The target is the sulfur carrier subunit of a bacterial molybdopterin synthase, a small protein that supplies sulfur for making the molybdenum cofactor.

Target sequence: MKIKISVLGSTRTYTDEEEFFIELDHMSTVSDVVQKIVEIKPDLQKVMKYLSISVNNTLVARSHQVADNDEVALFSRPGGG

Starting design, a 76-residue minibinder: SEALKRDVRLIKRIFQRHLPNLHVRLPRLLRMQARGEEDPDSPLTVDELIEKTKREIVERPPQYARYIAGFEAAAQ

Here is the predicted structure of the unmutated complex.
């Protein structure tokens, strides 16, 4: 499956591409998305634990299952959230 | 900057969607508690999820408002 990644706000400083695509197996979760992102954009690993993650404009947990053509956004987590 | 202004709009939409979802989540968790069920995908018990959700309902609206205000100032 193909997933679109968007890196928002100040988090942009940790990647050379603010928007890009990744490919994952059809039985993948947000946790798998995070792992693939840091493989491709290793500087994001430095801040990943401080980011909020949305799938199709919905804030999600790492266990959330992703689907083909989902859009994932990463941005600085507000106050622990 | 126009990129940051677009980012603010997207994040506002995300927050606006999330806040109502907390009010849907709480009754669902209360029904799970009444049935003695647990969430197999969570390290937290249903009791802990209920307390966390009640806290988020109170704390997230002003937290999100402050975050957006700070983000909008940076986007100028």
């Amino acid at each position: 499956m193909k997933i679109k990644i968007s890196v928002l706000g100040s988090t942009r400083t940790y990647t050379d591409e603010e928007e890009f695509f990744i490919e994952l197996d059809h039985m993948s979760t947000v946790s798998d998305v995070v792992q693939k992102i840091v493989e491709i954009k290793p500087d994001l690993q430095k801040v990943m634990k401080y980011l909020s993650i949305s799938v199709n404009n919905t804030l999600v947990a790492r266990s959330h299952q992703v689907a083909d053509n989902d859009e994932v956004a990463l941005f600085s987590r507000p106050g622990g959230g | 900057s126009e990129a940051l202004k677009r980012d603010v709009r997207l994040i506002k939409r995300i927050f606006q969607r999330h806040l109502p979802n907390l009010h849907v989540r709480l009754p669902r968790l209360l029904r799970m508690q009444a049935r003695g069920e647990e969430d197999p995908d969570s390290p937290l018990t249903v009791d802990e999820l209920i307390e966390k959700t009640k806290r988020e309902i109170v704390e997230r609206p002003p937290q999100y408002a402050r975050y957006i205000a700070g983000f909008e100032a940076a986007a100028q």

The site spanned the target's strand residues Leu8, Ser54, Glu71 and Phe75, bordered by Gly9, Arg12 and the loops around Asn57 and Pro78. The binder met it with its first and second helices. All structures and binding effects described here were computed, and none was measured. Each mutant was compared with the baseline, the best design so far.

## Mutant 1

Arg6→His with Arg17→Asn was predicted to destabilize the complex severely. Binder Arg6 had sat near the like-charged target Arg12, while binder Arg17 had hydrogen-bonded to and rested against target Thr58. The mutant could not be placed reliably, so any benefit from easing the repulsion stayed hidden.

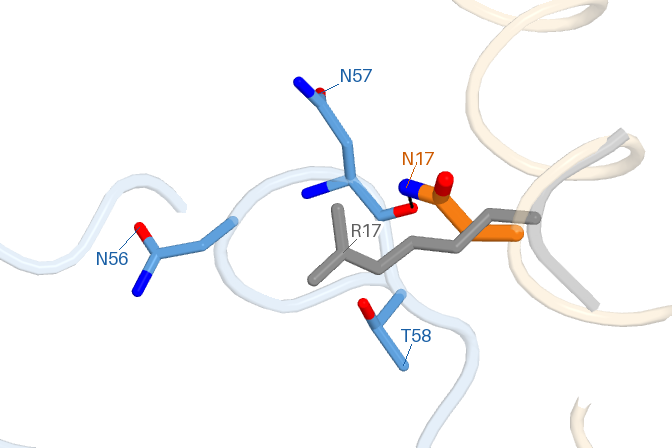
Arg17→Asn near target Asn57 and Thr58, with the old side chain gray, the new one orange and target residues blue. Only one of the repeated predictions is pictured each time, with dashes for its possible hydrogen bonds; some don't hold up in repeat predictions, and the text doesn't count them.

## Mutant 2

Combining Ile14→Thr, Phe15→Tyr and Arg17→Asn brought a large predicted destabilization. Binder Ile14 had packed against target Ser54, Asn57, Leu59 and Phe75, and binder Phe15 against target Phe75 and Pro78. No convincing binding mode remained. Adding hydroxyls to this largely nonpolar patch may have been costly, though the arginine changed too.

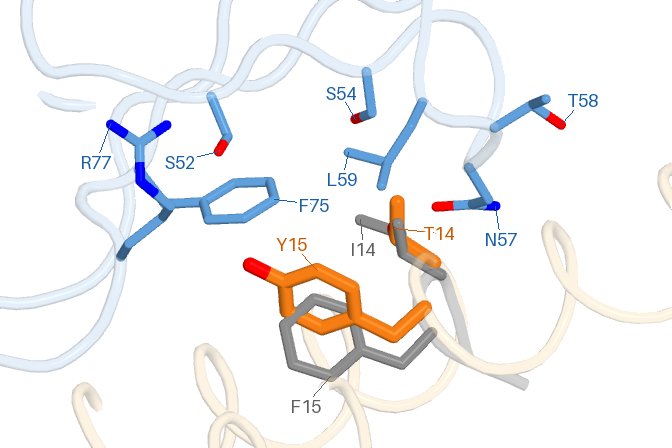
Ile14→Thr and Phe15→Tyr near target Ser54, Leu59 and Phe75.

## Mutant 3

Phe15→Tyr and Arg17→Gln were also predicted to be strongly destabilizing. Even with binder Ile14 intact, the placement was uncertain. Tyrosine's hydroxyl may have fitted poorly by target Phe75 and Pro78, or glutamine may have fallen short of target Thr58.

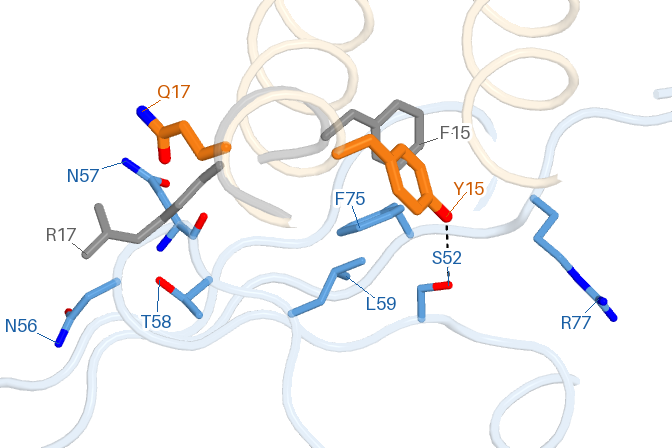
Phe15→Tyr and Arg17→Gln near target Thr58, Leu59 and Phe75.

## Mutant 4

With Arg6→Ile and Ile11→Met, predicted stability fell sharply. Binder Ile11 had lain against target Leu8 and Phe75, and no dependable arrangement emerged for the mutant. Flexible methionine may have filled that space less well than branched isoleucine, but the two swaps could not be separated.

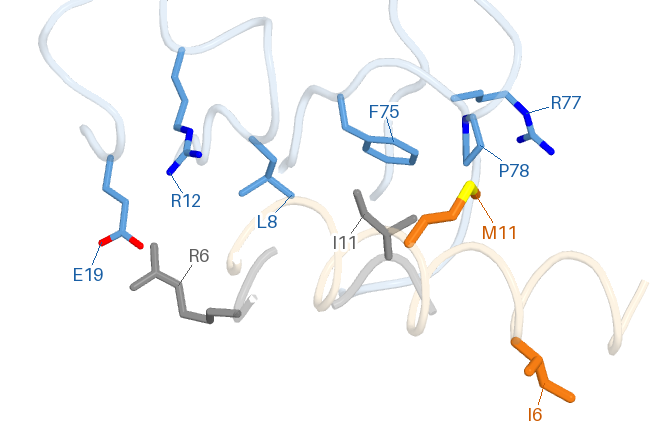
Ile11→Met and Arg6→Ile near target Leu8, Arg12 and Phe75.

## Mutant 5

Leu10→Arg with Phe71→Leu was predicted to stabilize the complex. Binder Leu10 had only grazed target Leu8. Arginine packed against it, hydrogen-bonded to target Ser6 and Asn57, and formed a salt bridge with target Glu71. On the second helix, binder Leu71 gave up the phenylalanine's contact with target Gly9, while binder Arg6 no longer sat close to target Arg12.

Arginine's long stem and charged tip seemed suited to this border between nonpolar and polar surface, although neither swap was tested alone. Both were carried into the new baseline.

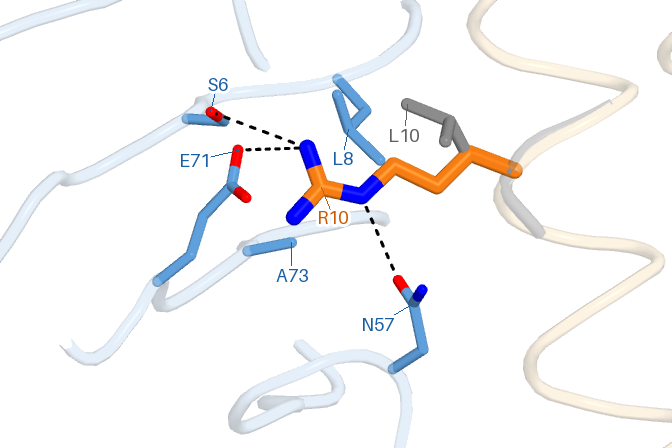
Leu10→Arg among target Ser6, Leu8, Asn57 and Glu71.

## Mutant 6

Arg10→Glu, Arg13→Phe and Arg17→Leu together caused a steep drop in predicted stability. Binder Arg13 had only brushed target Asn57, and binder Arg17 now merely packed against target Thr58, but Arg10 had held several polar contacts. No trustworthy pose was found, plausibly because an acid would face the acidic target Glu71.

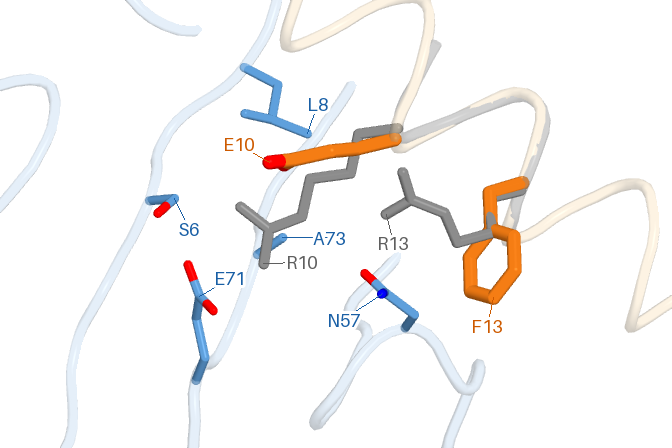
Arg10→Glu and Arg13→Phe, laid onto the baseline pose near target Asn57 and Glu71.

## Mutant 7

Asp7→Asn, Arg17→Leu and Tyr67→Pro were predicted to destabilize the complex greatly. Binder Asp7 had touched target Leu8, hydrogen-bonded to the target's Gly9 backbone and paired with its Arg12. Binder Tyr67 had hydrogen-bonded to the target's Ser76 backbone and leaned on its Pro78. The mutant had no clear docking position. Asparagine cannot form a salt bridge and proline disrupts helices, so either might have been responsible.

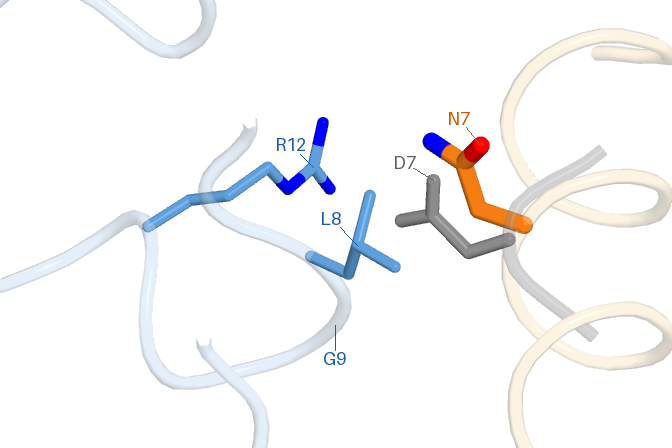
Asp7→Asn near target Leu8, Gly9 and Arg12.

## Mutant 8

A large predicted destabilization followed Arg10→Phe, Ile14→Leu and Gln63→Val. Binder Phe10 packed against target Leu8 and Ala73 but made none of arginine's polar contacts. Binder Leu14 kept isoleucine's partners and added target Thr58, which binder Arg17 left. Binder Val63 still touched target Pro78 but lost the hydrogen bond to the target's Gly79 backbone. Nonpolar packing apparently could not repay the lost polar bonds.

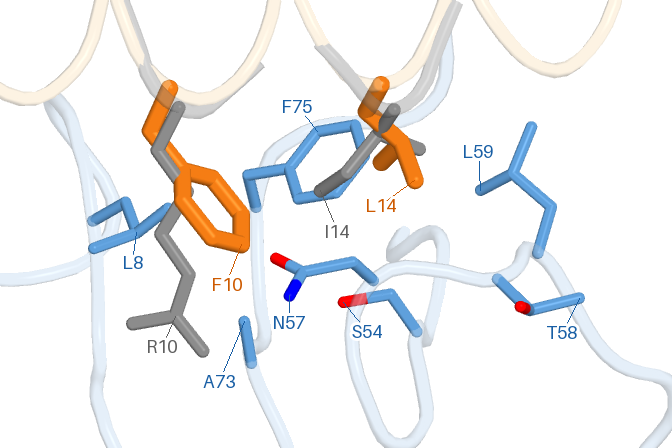
Ile14→Leu and Arg10→Phe near target Leu8, Leu59, Ala73 and Phe75.

## Mutant 9

Ala3→Glu with Arg60→Ile was predicted to be highly destabilizing. Binder Ala3 had scarcely reached target Arg12. Glutamate formed a salt bridge with it but also approached target Glu18, which may have offset the gain. Binder position 60 had no lasting target contact before or after. With only modest packing shifts elsewhere, the contacts did not explain the size of the loss.

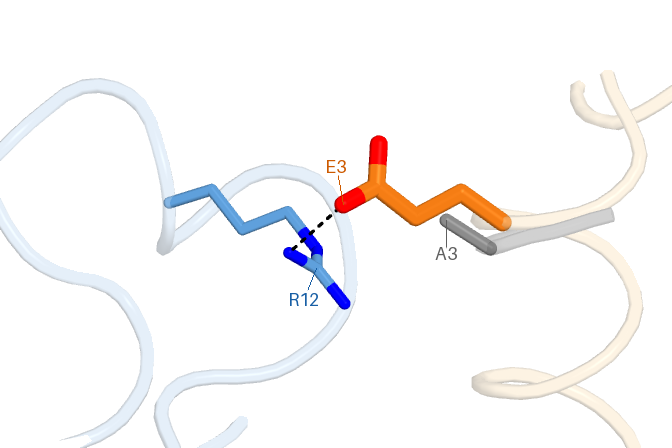
Ala3→Glu beside target Arg12.

## Mutant 10

Ala3→Thr, Arg17→Leu and Arg60→Ser lowered the predicted stability. Binder Thr3, like alanine, only skimmed target Arg12, and binder Ser60 stayed off the target. Binder Leu17 packed against target Asn57 instead of Thr58, and binder Phe15 gained target Leu59. These small changes offered no clear cause.

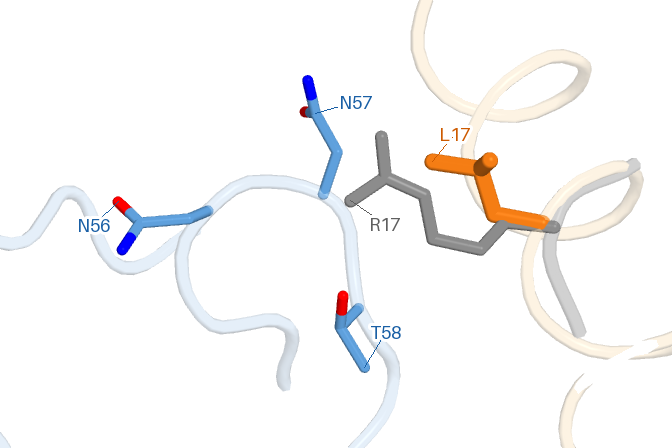
Arg17→Leu near target Asn56, Asn57 and Thr58.

## Mutant 11

The pair Arg17→Phe and Arg60→Tyr was predicted to destabilize the complex substantially. Neither ring found a lasting target partner, and target Thr58 lost its contact with binder position 17. Binder Gln63 also stopped packing against target Pro78. Added packing elsewhere, against target Gly9 and Leu59, seemingly did not compensate.

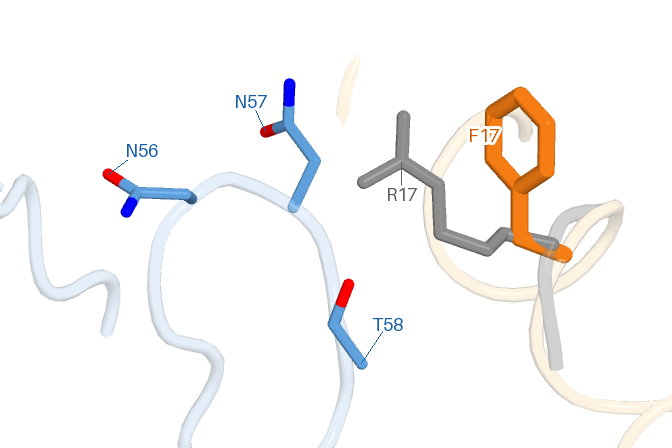
Arg17→Phe near target Asn56, Asn57 and Thr58.

## Mutant 12

For Asp7→Gln, Arg17→Leu and Glu56→Ile, the predicted destabilization was large. Binder Glu56 had been clear of the target, whereas binder Asp7 had paired with target Arg12. The binding mode became uncertain. Since Leu17 had allowed a defined pose in mutant 10, the lost aspartate was a reasonable suspect.

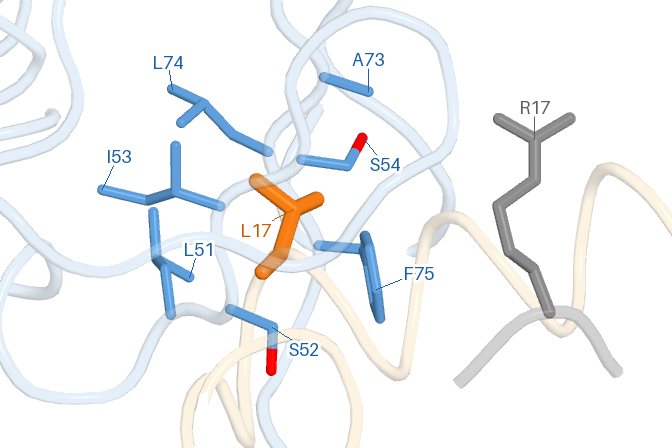
Arg17→Leu, laid onto the baseline pose, with target Ser52, Ser54 and Phe75 among the residues drawn.

## Mutant 13

Asp7→His and Arg60→Lys were predicted to weaken the complex drastically. No reliable placement resulted. The lysine swap conserved charge away from the interface, so suspicion fell on histidine, which is bulkier than aspartate and offers target Arg12 no negative charge.

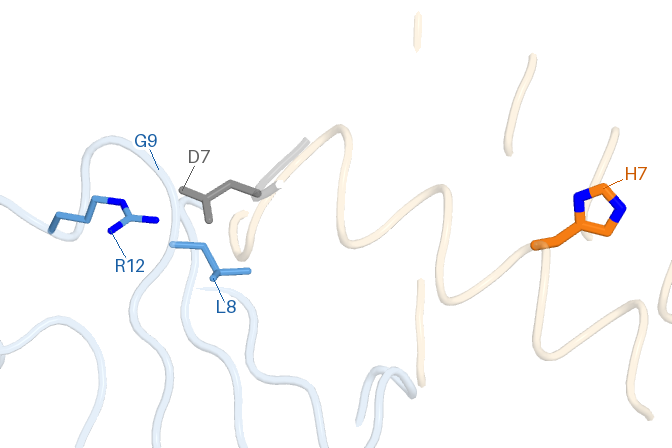
Asp7→His, laid onto the baseline pose near target Leu8, Gly9 and Arg12.

## Mutant 14

Predicted stability dropped steeply with Arg10→Ile and Gln63→Tyr. The model could not settle on a pose. Isoleucine could not reproduce arginine's bonds to target Ser6, Asn57 and Glu71, and tyrosine may have been too bulky for glutamine's place by target Pro78 and Gly79.

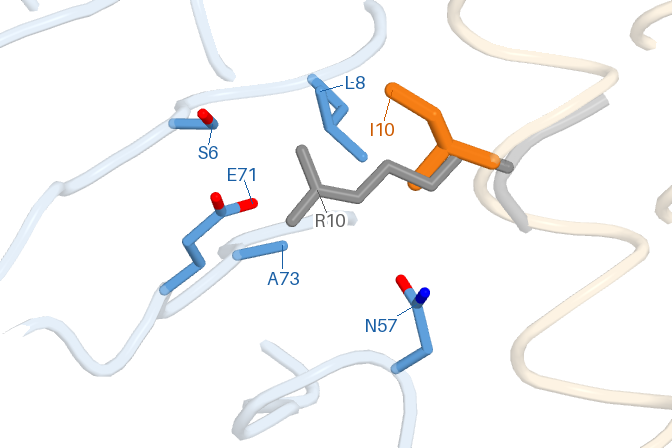
Arg10→Ile near target Ser6, Leu8, Asn57 and Glu71.

## Mutant 15

His18→Gln, Glu56→Leu and Arg60→Lys were predicted to destabilize the complex. Binder Gln18 packed against target Leu59 as histidine had, and the other two positions remained off the target. Binder Arg17 lost its touch on target Thr58, but the contacts gave little further explanation.

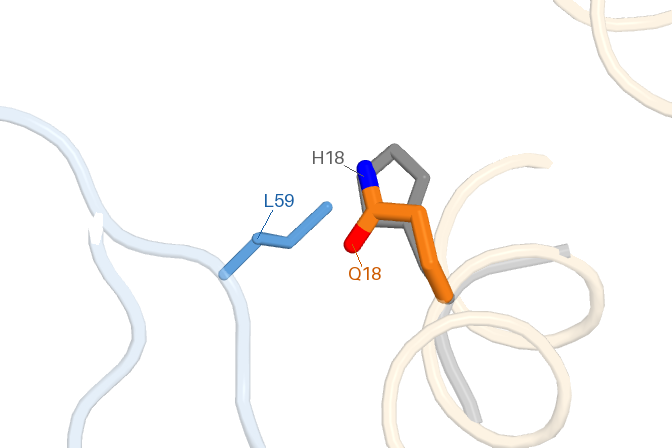
His18→Gln beside target Leu59.

## Mutant 16

Leu4→Asp, Arg10→Lys and His18→Phe produced a major predicted destabilization. Binder Leu4 had lightly touched target Gly9, and binder His18 had rested on target Leu59. The mutant's position was unresolved. Lysine kept the charge at binder position 10, but may have lacked arginine's capacity to bond with several partners at once. The other swaps could also have contributed.

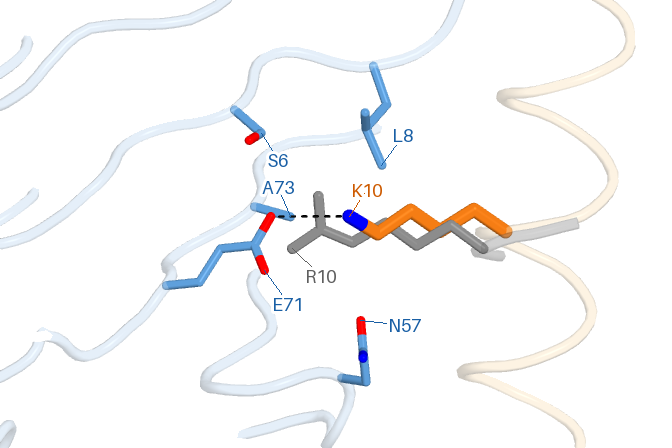
Arg10→Lys near target Ser6, Asn57 and Glu71.

## Mutant 17

Lys5→Arg, Phe15→Leu and Ala74→Arg raised the predicted stability. Binder Leu15 kept phenylalanine's packing against target Phe75 and Pro78, and neither new arginine held a target contact. Binder Asp7 gained packing against target Gly9, binder Tyr67 shifted its packing from target Ser76 to Arg77, and binder Arg17 left target Thr58.

The smaller leucine may have let the helices seat better, but no swap could be credited alone. All three joined the baseline.

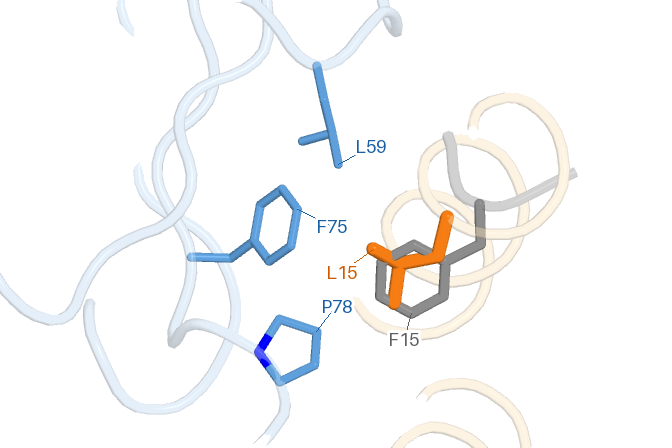
Phe15→Leu near target Leu59, Phe75 and Pro78.

## Mutant 18

Arg10→Ala, Ile14→Met and Gln63→Asn were predicted to destabilize the complex heavily. Binder Ala10 lost arginine's contacts with target Leu8, Asn57 and Glu71. Binder Met14 kept target Asn57 and Phe75 but lost Ser54 and Leu59. The shorter binder Asn63 left target Pro78 and only grazed Gly79 and Gly80. Each swap thinned the interface, so all may have contributed.

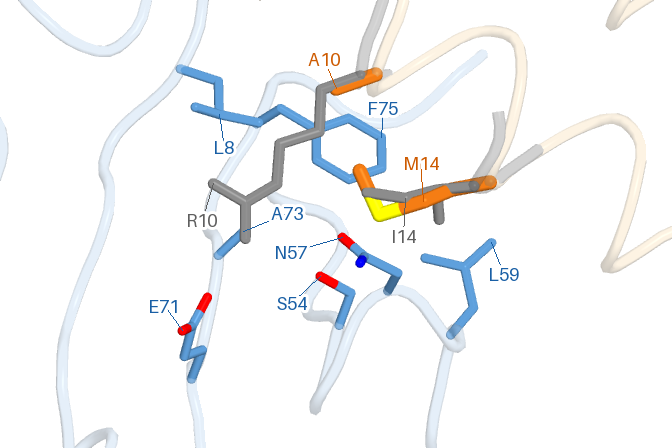
Ile14→Met and Arg10→Ala near target Leu8, Leu59, Glu71 and Phe75.

## What the predictions favor

The best design was mutant 17, carrying Lys5→Arg, Leu10→Arg, Phe15→Leu, Phe71→Leu and Ala74→Arg. Its interface was modelled with confidence, and its complex was predicted to be far more stable than the starting one.

Final design: SEALRRDVRRIKRILQRHLPNLHVRLPRLLRMQARGEEDPDSPLTVDELIEKTKREIVERPPQYARYIAGLEARAQ

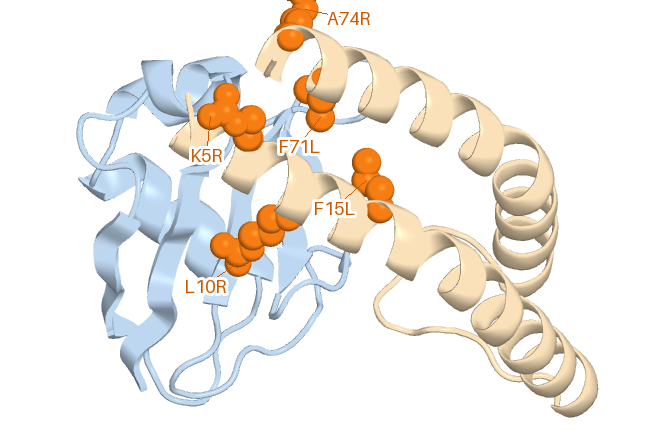
The whole final complex, with the target pale blue, the binder pale orange and side chains that differ from the start as orange spheres.

The predictions favored a nonpolar center on the binder's first helix, with Ile11, Ile14 and Leu15 covering target Leu8, Leu59, Phe75 and Pro78. Two charges flanked it: binder Asp7 against target Gly9 and Arg12, and binder Arg10 against target Asn57 and Glu71. Binder His18 rested on target Leu59. From the second helix, binder Gln63, Tyr64 and Tyr67 gathered around target Pro78, with Tyr67 hydrogen-bonding to the target's Ser76 backbone.

Because the swaps came in groups, the cautions apply to combinations. The predictions disfavored mutants that replaced binder Asp7 or Arg10, even conservatively, or put hydroxyls or methionine into the nonpolar center. Those replacing binder Arg17 or Arg60 also fared worse, though neither held a steady target contact in the final design. An added salt bridge was no guarantee of improvement, and the best design tolerated binder Arg6 near target Arg12. The modelled target favored compact nonpolar packing at the center, with matched charges on either side.